The target is a YwqK family antitoxin from a toxin-antitoxin system of a Marinimicrobia bacterium.

Target sequence: MVRYISLLLFVGLAWGQNEYNIKHIVDQDSGYMKKFSDEIVNGNIYQMTDDMKIPLGKMKNGKKDGLWTEWYPNKRKLEETYRRGMLDGSVSLYYKTGQKEWRHTYNNGQFEGLCTYWYENGEKMREGNFMCGDSTGKWIWWDKNGRVEKEKKYKNRKNAIWANYNEYVLIETVTEP

Starting minibinder: MKKETLKILRKFIKTPEYKKLKEEFGSPPAPPVMNALKKKYGLPKNQENLSVVKKFLYGGEEQ

The predicted pose of the binder on its target:
Amino acid sequence: MVRYISLLLFVGLAWGQNEYNIKHIVDQDSGYMKKFSDEIVNGNIYQMTDDMKIPLGKMKNGKKDGLWTEWYPNKRKLEETYRRGMLDGSVSLYYKTGQKEWRHTYNNGQFEGLCTYWYENGEKMREGNFMCGDSTGKWIWWDKNGRVEKEKKYKNRKNAIWANYNEYVLIETVTEP
Amino acid sequence: MKKETLKILRKFIKTPEYKKLKEEFGSPPAPPVMNALKKKYGLPKNQENLSVVKKFLYGGEEQ
Repeated sequence: MVRYISLLLFVGLAWGQNEYNIKHIVDQDSGYMKKFSDEIVNGNIYQMTDDMKIPLGKMKNGKKDGLWTEWYPNKRKLEETYRRGMLDGSVSLYYKTGQKEWRHTYNNGQFEGLCTYWYENGEKMREGNFMCGDSTGKWIWWDKNGRVEKEKKYKNRKNAIWANYNEYVLIETVTEP
Repeated sequence: MKKETLKILRKFIKTPEYKKLKEEFGSPPAPPVMNALKKKYGLPKNQENLSVVKKFLYGGEEQ
């Protein structure tokens, strides 16, 4: 009795929770599909490392959805938030120590919103906003002791050092007490 | 495709454009760099290509 009840509850909780090895799926025009198959990927994606399953993220209707995690050889970690296969929400990189290195915001695949950068010691390095891929508003830089080092106000793209791309708008600012 | 992408990335990180981005925004300057790559070189073009770009920029291979 208890055994069957636990099995039924487990099965019910696991429905819609397929698992796929990242090496067995392929990105096609309609989304990710299982290799050599017409099966659209729906469920959890993992990577095999030293015979261990390392969870990467989830897919819904062949599209990345929710939190996705990627590790690099230098032991940095990347966390990305997806919705319907597009970056939407936070994207964060972590130092090998586990301290957050930067956090960026995406809206429907576009780099937009609050961006924060940290030193390895956990103090903020800089913070500001992007809009439509351009820096906007007040940006603050700090030194490794948490003291304000510089402030800039971004407003006009044509004042940016990189005049041939629209992602930067720089205006002159002053440090304020 | 991987080899060509790496060739472009190695060339790009030596440009004045990249160096100025790094000075202004520190390391790693991923979003501004990603926008510049897309605008000038059309990168990334697909998920495999994007994975190579991320590994290069975030994995510490830009040095």

All structures and effects on binding here are computed predictions, untested by experiment.

## Variant 1: K20->R + P31->N

K20->R + P31->N is predicted to bind about as well as the starting design, which remains the current lead. Binder position 20 grazes target I161 with either positive side chain. The pose shifts, and N31 trades the proline's packing against target H104 and F111 for light contact with L87 and Y106.

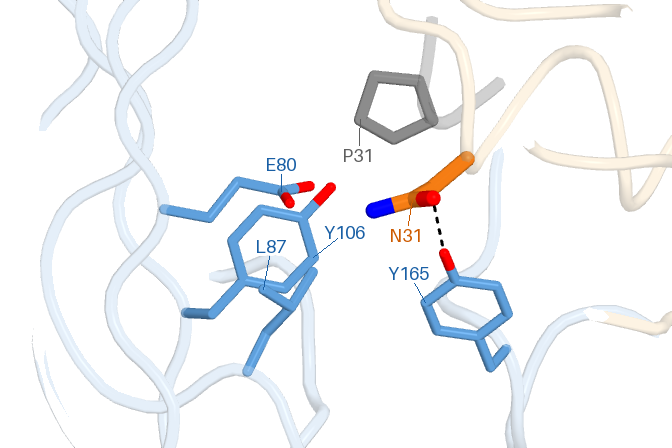
P31->N near target L87 and Y106, with the old side chain gray, the new one orange and target residues blue. These views use one predicted model apiece and draw its polar contacts as dashes; the text goes by what most predictions agree on, which may be fewer bonds.

## Variant 2: E17->F + Y58->F

With E17->F + Y58->F, predicted affinity drops sharply. In the lead, binder E17 has no stable target contact, while Y58 nestles against target Y72, L78, L93 and W102. The variant cannot be placed reliably on the target, and neither substitution can be blamed alone.

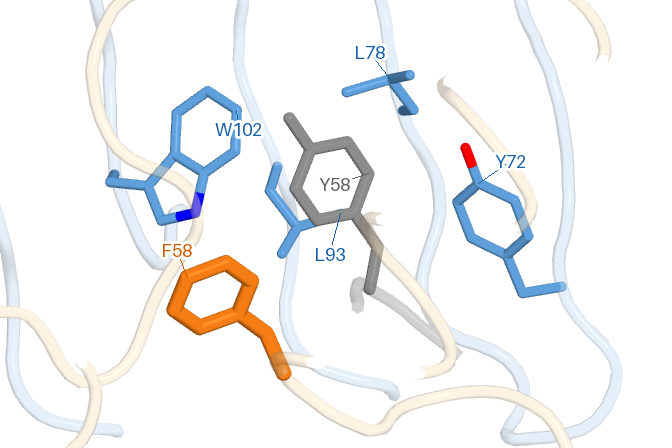
Y58->F overlaid on the lead's pose, beside target Y72, L78, L93 and W102.

## Variant 3: Y18->M + E24->D

Following Y18->M + E24->D, modeled affinity falls far below the lead's, and no dependable pose emerges. The lead's E24 hydrogen-bonds to target Y154 and, through backbone, to W141. Aspartate has less reach, while binder Y18, which lacks a steady target partner, may support the binder's own fold.

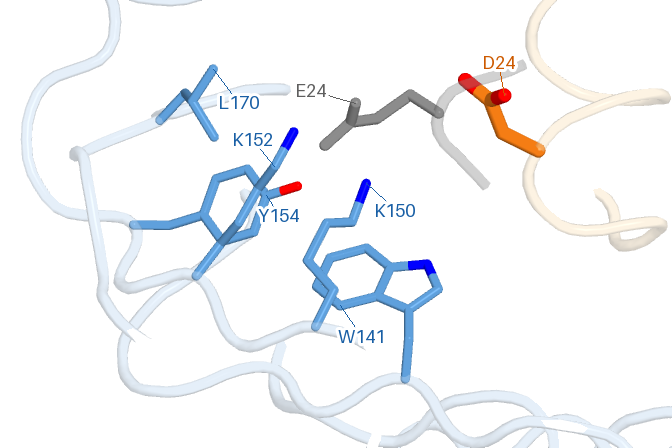
E24->D overlaid on the lead's pose, near target W141 and Y154.

## Variant 4: F25->Y + P32->D

Predicted binding after F25->Y + P32->D is on par with the lead's. In a shifted pose, binder position 25 exchanges a backbone hydrogen bond to target R126 for packing among the rings of H104, F111, Y117 and F130. Binder D32 hydrogen-bonds to target Y106, whereas proline only brushes F130. Neither substitution is kept.

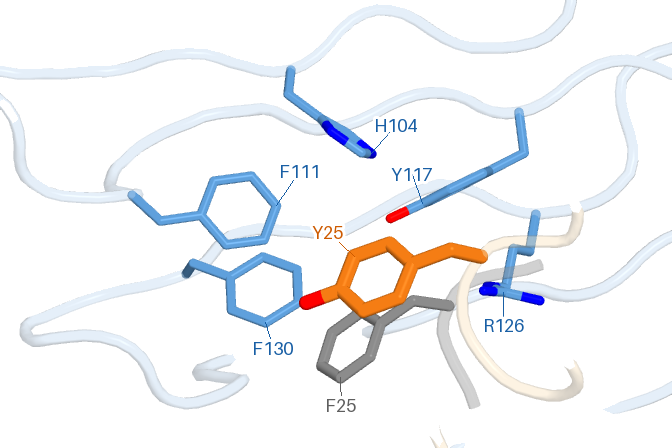
F25->Y with target H104, F111, Y117, R126 and F130.

## Variant 5: K39->E + Y58->F

Under K39->E + Y58->F, computed affinity hardly moves, and the lead stands. The binder docks differently: its previously unengaged position 39 meets target W162, while F58 keeps only target Y72 of the tyrosine's partners. The new arrangement may offset those losses.

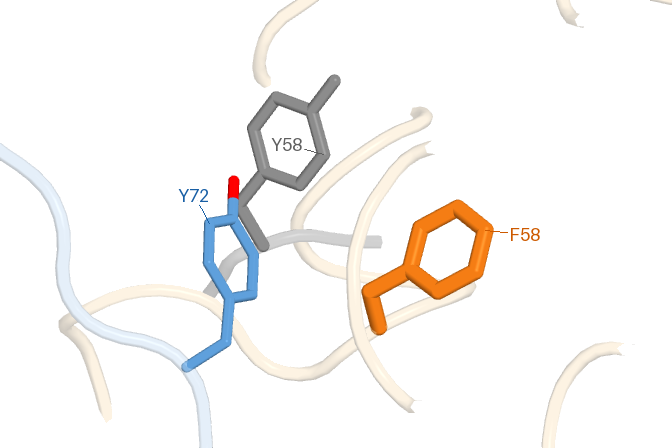
Y58->F beside target Y72.

## Variant 6: Q47->M + K55->R

Q47->M + K55->R is predicted to be a far worse binder than the lead. Both positions lie in the binder's fourth helix, where Q47 rests against target Y32 and K55 against target Y72. Without a trustworthy pose for the variant, the contacts cannot explain the drop.

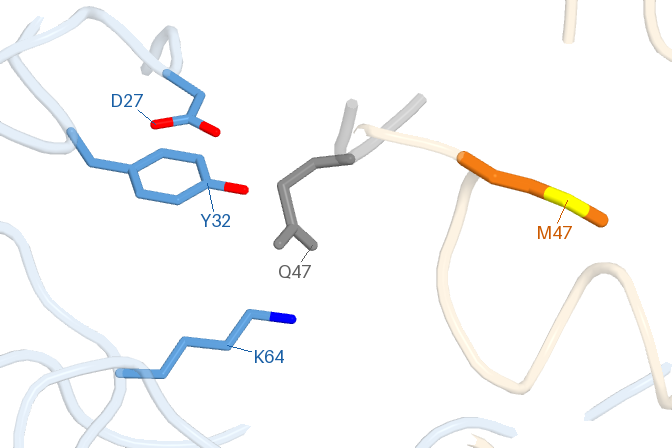
Q47->M overlaid on the lead's pose, near target D27, Y32 and K64.

## Variant 7: A30->L + K39->G

With A30->L + K39->G, expected affinity is preserved, and the lead is unchanged. Neither new residue in the third helix holds a target contact, although the original A30 skims target W102. The binder shifts, gaining contacts through F25, S27 and P29 but losing that between its K55 and target Y72.

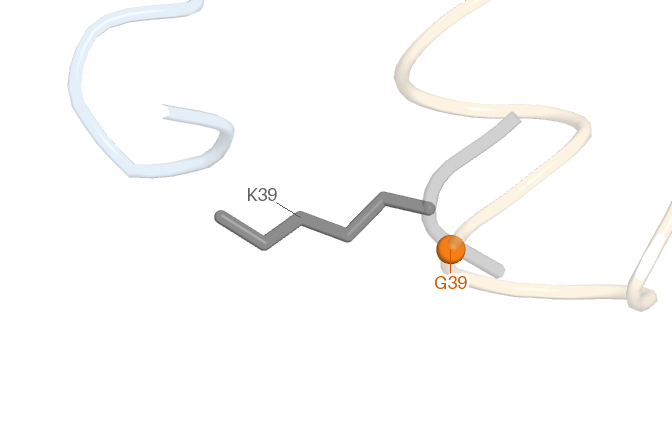
K39->G, with no target residue near enough to draw.

## Variant 8: L21->M + K54->F

Following L21->M + K54->F, predicted affinity stays near the lead's. As the pose shifts, binder position 21 lets go of target Y165. Position 54 gives up a salt bridge to target E80 and lays its new ring against L78, V91 and W102, so hydrophobic packing may compensate for the charge pair. The variant is set aside.

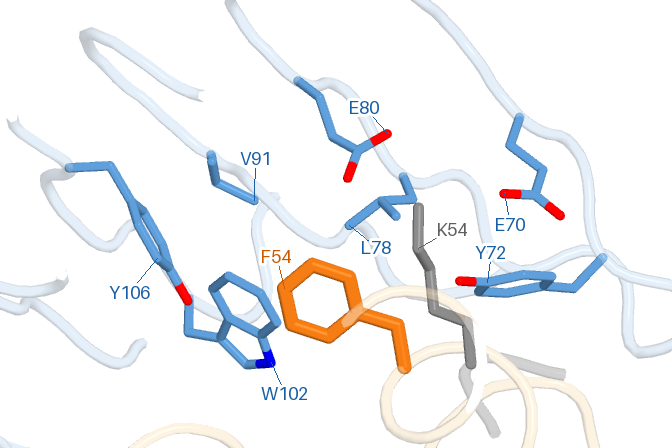
K54->F with target L78, E80, V91 and W102.

## Variant 9: G26->Y + S51->Y

Modeled binding after G26->Y + S51->Y is much worse than the lead's. Binder G26, in a loop, and S51, in the fourth helix, lightly touch target R126 and E70 respectively. Tyrosines could crowd these spots, or the loop may need glycine's flexibility, but there is no reliable pose to check.

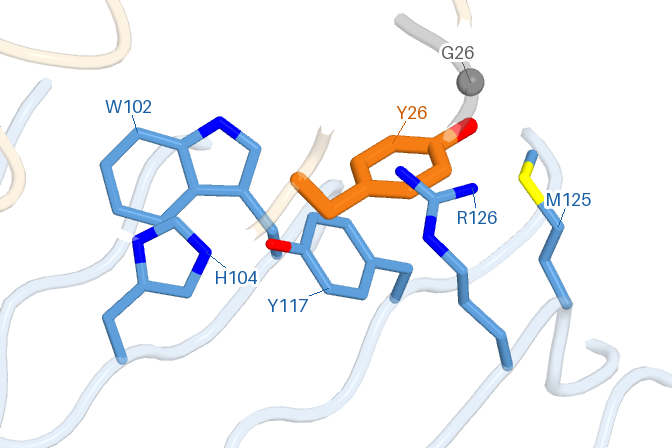
G26->Y overlaid on the lead's pose, near target W102, H104, Y117 and R126.

## Variant 10: E24->R + K40->P

Under E24->R + K40->P, predicted affinity holds level, so the lead stays. In a shifted pose, binder R24 replaces hydrogen bonds to target W141 and Y154 with a salt bridge to D134, suggesting that either charge can find a partner here. Binder position 40 has no lasting contact before or after.

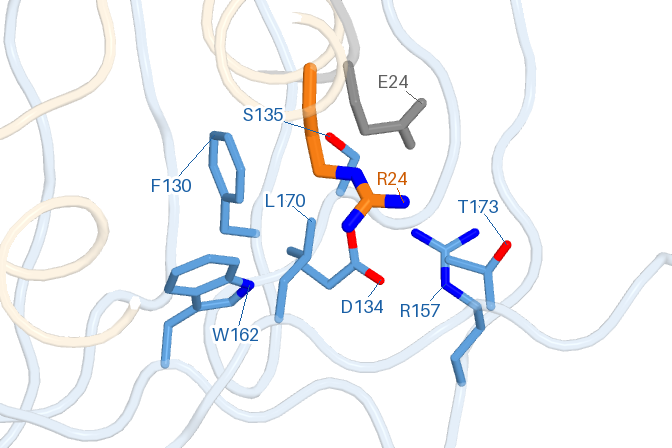
E24->R near target F130, D134 and S135.

## Variant 11: N35->Q + N49->T

N35->Q + N49->T is expected to bind about as well as the lead and is not retained. Binder N35 leans on target E167, whereas the longer Q35 only grazes N166 as the pose adjusts. Binder position 49 stays unengaged.

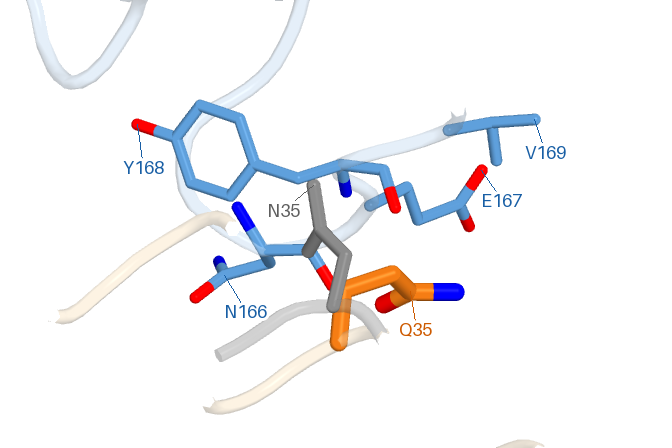
N35->Q near target N166 and E167.

## Variant 12: E17->H + Y18->F

With E17->H + Y18->F, computed affinity plunges and the pose becomes uncertain. Neither original residue steadily touches the target, so direct contacts offer no explanation. Every variant so far that alters either one fares badly, hinting at a structural role for this part of the binder's second helix.

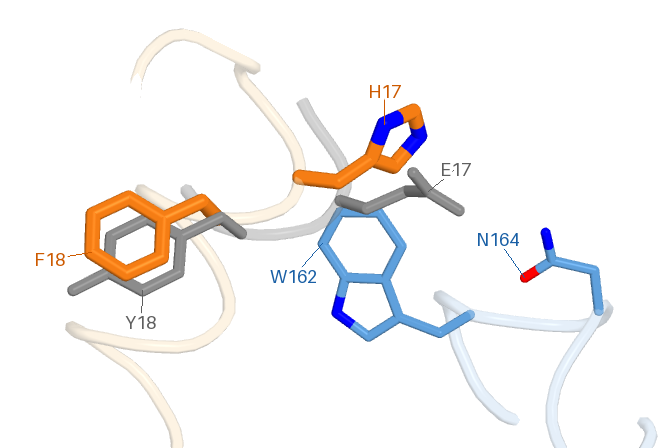
E17->H + Y18->F overlaid on the lead's pose, near target W162 and N164.

## Variant 13: P32->Q + L50->Y

Following P32->Q + L50->Y, predicted affinity increases greatly, and this variant becomes the current lead. Binder Q32 settles against target F111, where proline only brushes F130. At binder position 50, an unengaged leucine gives way to a tyrosine that hydrogen-bonds to target E80, a natural acceptor for its hydroxyl.

The pose also shifts, bringing binder F25 onto target F111 and F130 and letting binder S27 hydrogen-bond to target W102. Neither substitution is tested alone, so the credit belongs to the pair.

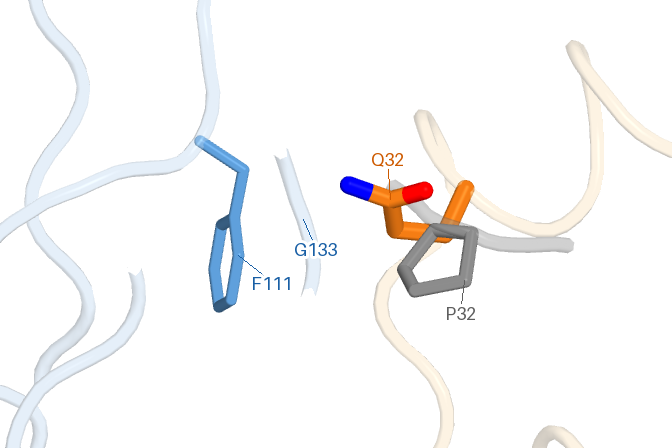
P32->Q beside target F111 and G133.

## Variant 14: K54->R + Y58->F

Predicted binding after K54->R + Y58->F is far weaker than the new lead's. Binder K54 forms salt bridges with target E70 and E80; R54 keeps only the latter, though it reaches W102 and Y106. Binder F58 retains most of the tyrosine's contacts but loses target L78. The shifted pose also breaks the bond from binder S27 to target W102, so several small losses may add up.

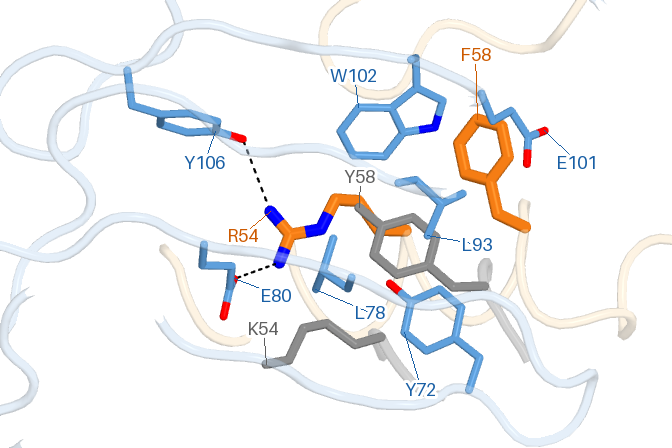
K54->R + Y58->F with target Y72, L78, E80, W102 and Y106.

## Variant 15: E24->Q + Y58->L

Under E24->Q + Y58->L, modeled affinity moves steeply downward. Binder position 24 makes only glancing contacts either way. L58 still meets target Y72, L78 and L93, but loses W102 and the backbone hydrogen bonds to N74 and R76. Leucine may be too small to seat this end of the helix, although its effect is not isolated.

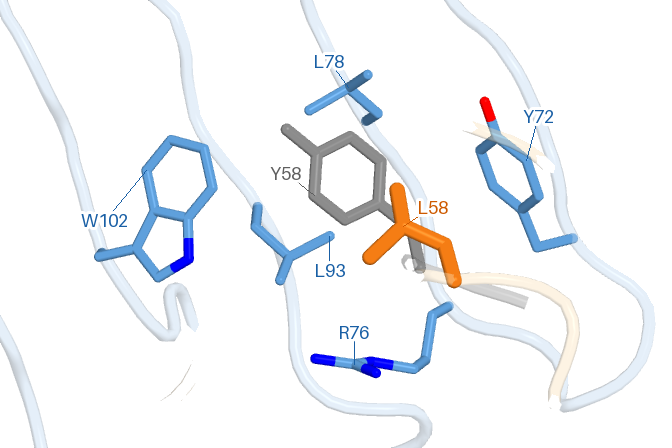
Y58->L with target Y72, R76, L78, L93 and W102.

## Variant 16: T5->V + S27->T

T5->V + S27->T is predicted to be a better binder than the lead, and both substitutions carry forward. In the binder's loop, S27 hydrogen-bonds to target W102. T27 bonds to target R76 and E101, makes backbone hydrogen bonds with E101 and W102, and rests against L93.

Threonine keeps the hydroxyl and adds a methyl, which seems to suit this partly polar, partly hydrophobic patch. Binder position 5 has no steady target contact either way, but an indirect contribution from valine remains possible.

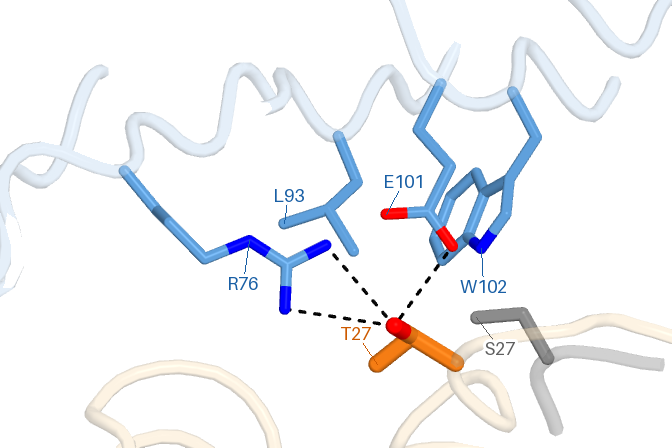
S27->T with target R76, L93, E101 and W102.

## Variant 17: K45->I + K55->M

With K45->I + K55->M, predicted affinity is about the same, and the lead stands. Binder loop position 45 loses faint contacts with target E167, Y168, V169 and E172. Binder M55 lies against target Y72 and P73, where lysine only skims Y72, so the changes may cancel or simply matter little.

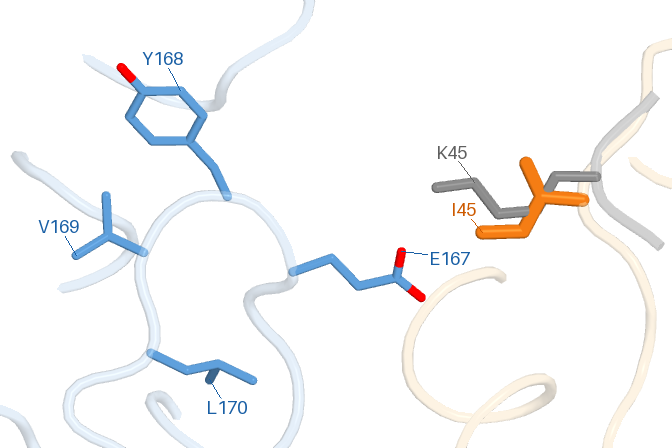
K45->I near target E167, Y168, V169 and L170.

## What this target wants from a binder

The best design carries T5->V + S27->T + P32->Q + L50->Y. It is predicted to bind far better than the start, with a confidently modeled interface.

Final sequence: MKKEVLKILRKFIKTPEYKKLKEEFGTPPAPQVMNALKKKYGLPKNQENYSVVKKFLYGGEEQ

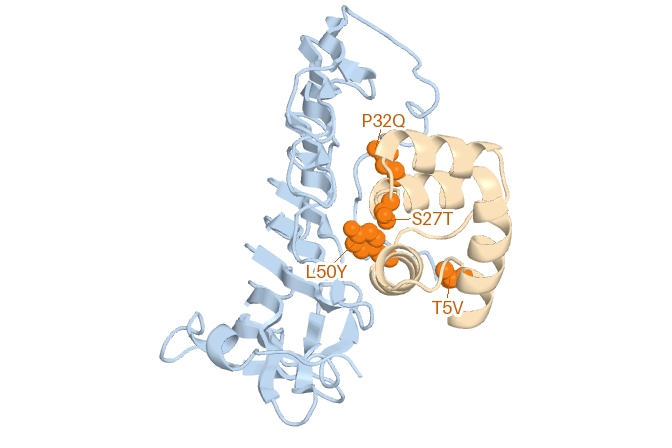
The final complex, with the target pale blue, the binder pale orange and side chains that differ from the start as orange spheres.

The predictions favor aromatic residues on two target patches. Binder Y58 covers target Y72, L78, L93 and W102, while binder F25 sits among target H104, F111, Y117, F130 and W162. In the binder's loop, a small hydroxyl-bearing residue at 27, threonine in the best design, ties into target R76, E101 and W102.

Polar partners complete the fit. Lysine at binder position 54 pairs with target E70 and E80, and tyrosine at 50 also bonds to E80. Binder Q32 and N35 engage the target loop around Y165, and binder Q47 rests against target D27, Y32 and I171.

The predictions argue against replacing binder Y58, a change tolerated only alongside a different pose. They also caution against disturbing binder E17 and Y18, adding bulk at 26 and 51 together, or combining Q47->M + K55->R. Each warning comes from paired substitutions, so individual blame is uncertain. New contacts alone are a poor guide, since many variants gain some without any improvement in predicted binding.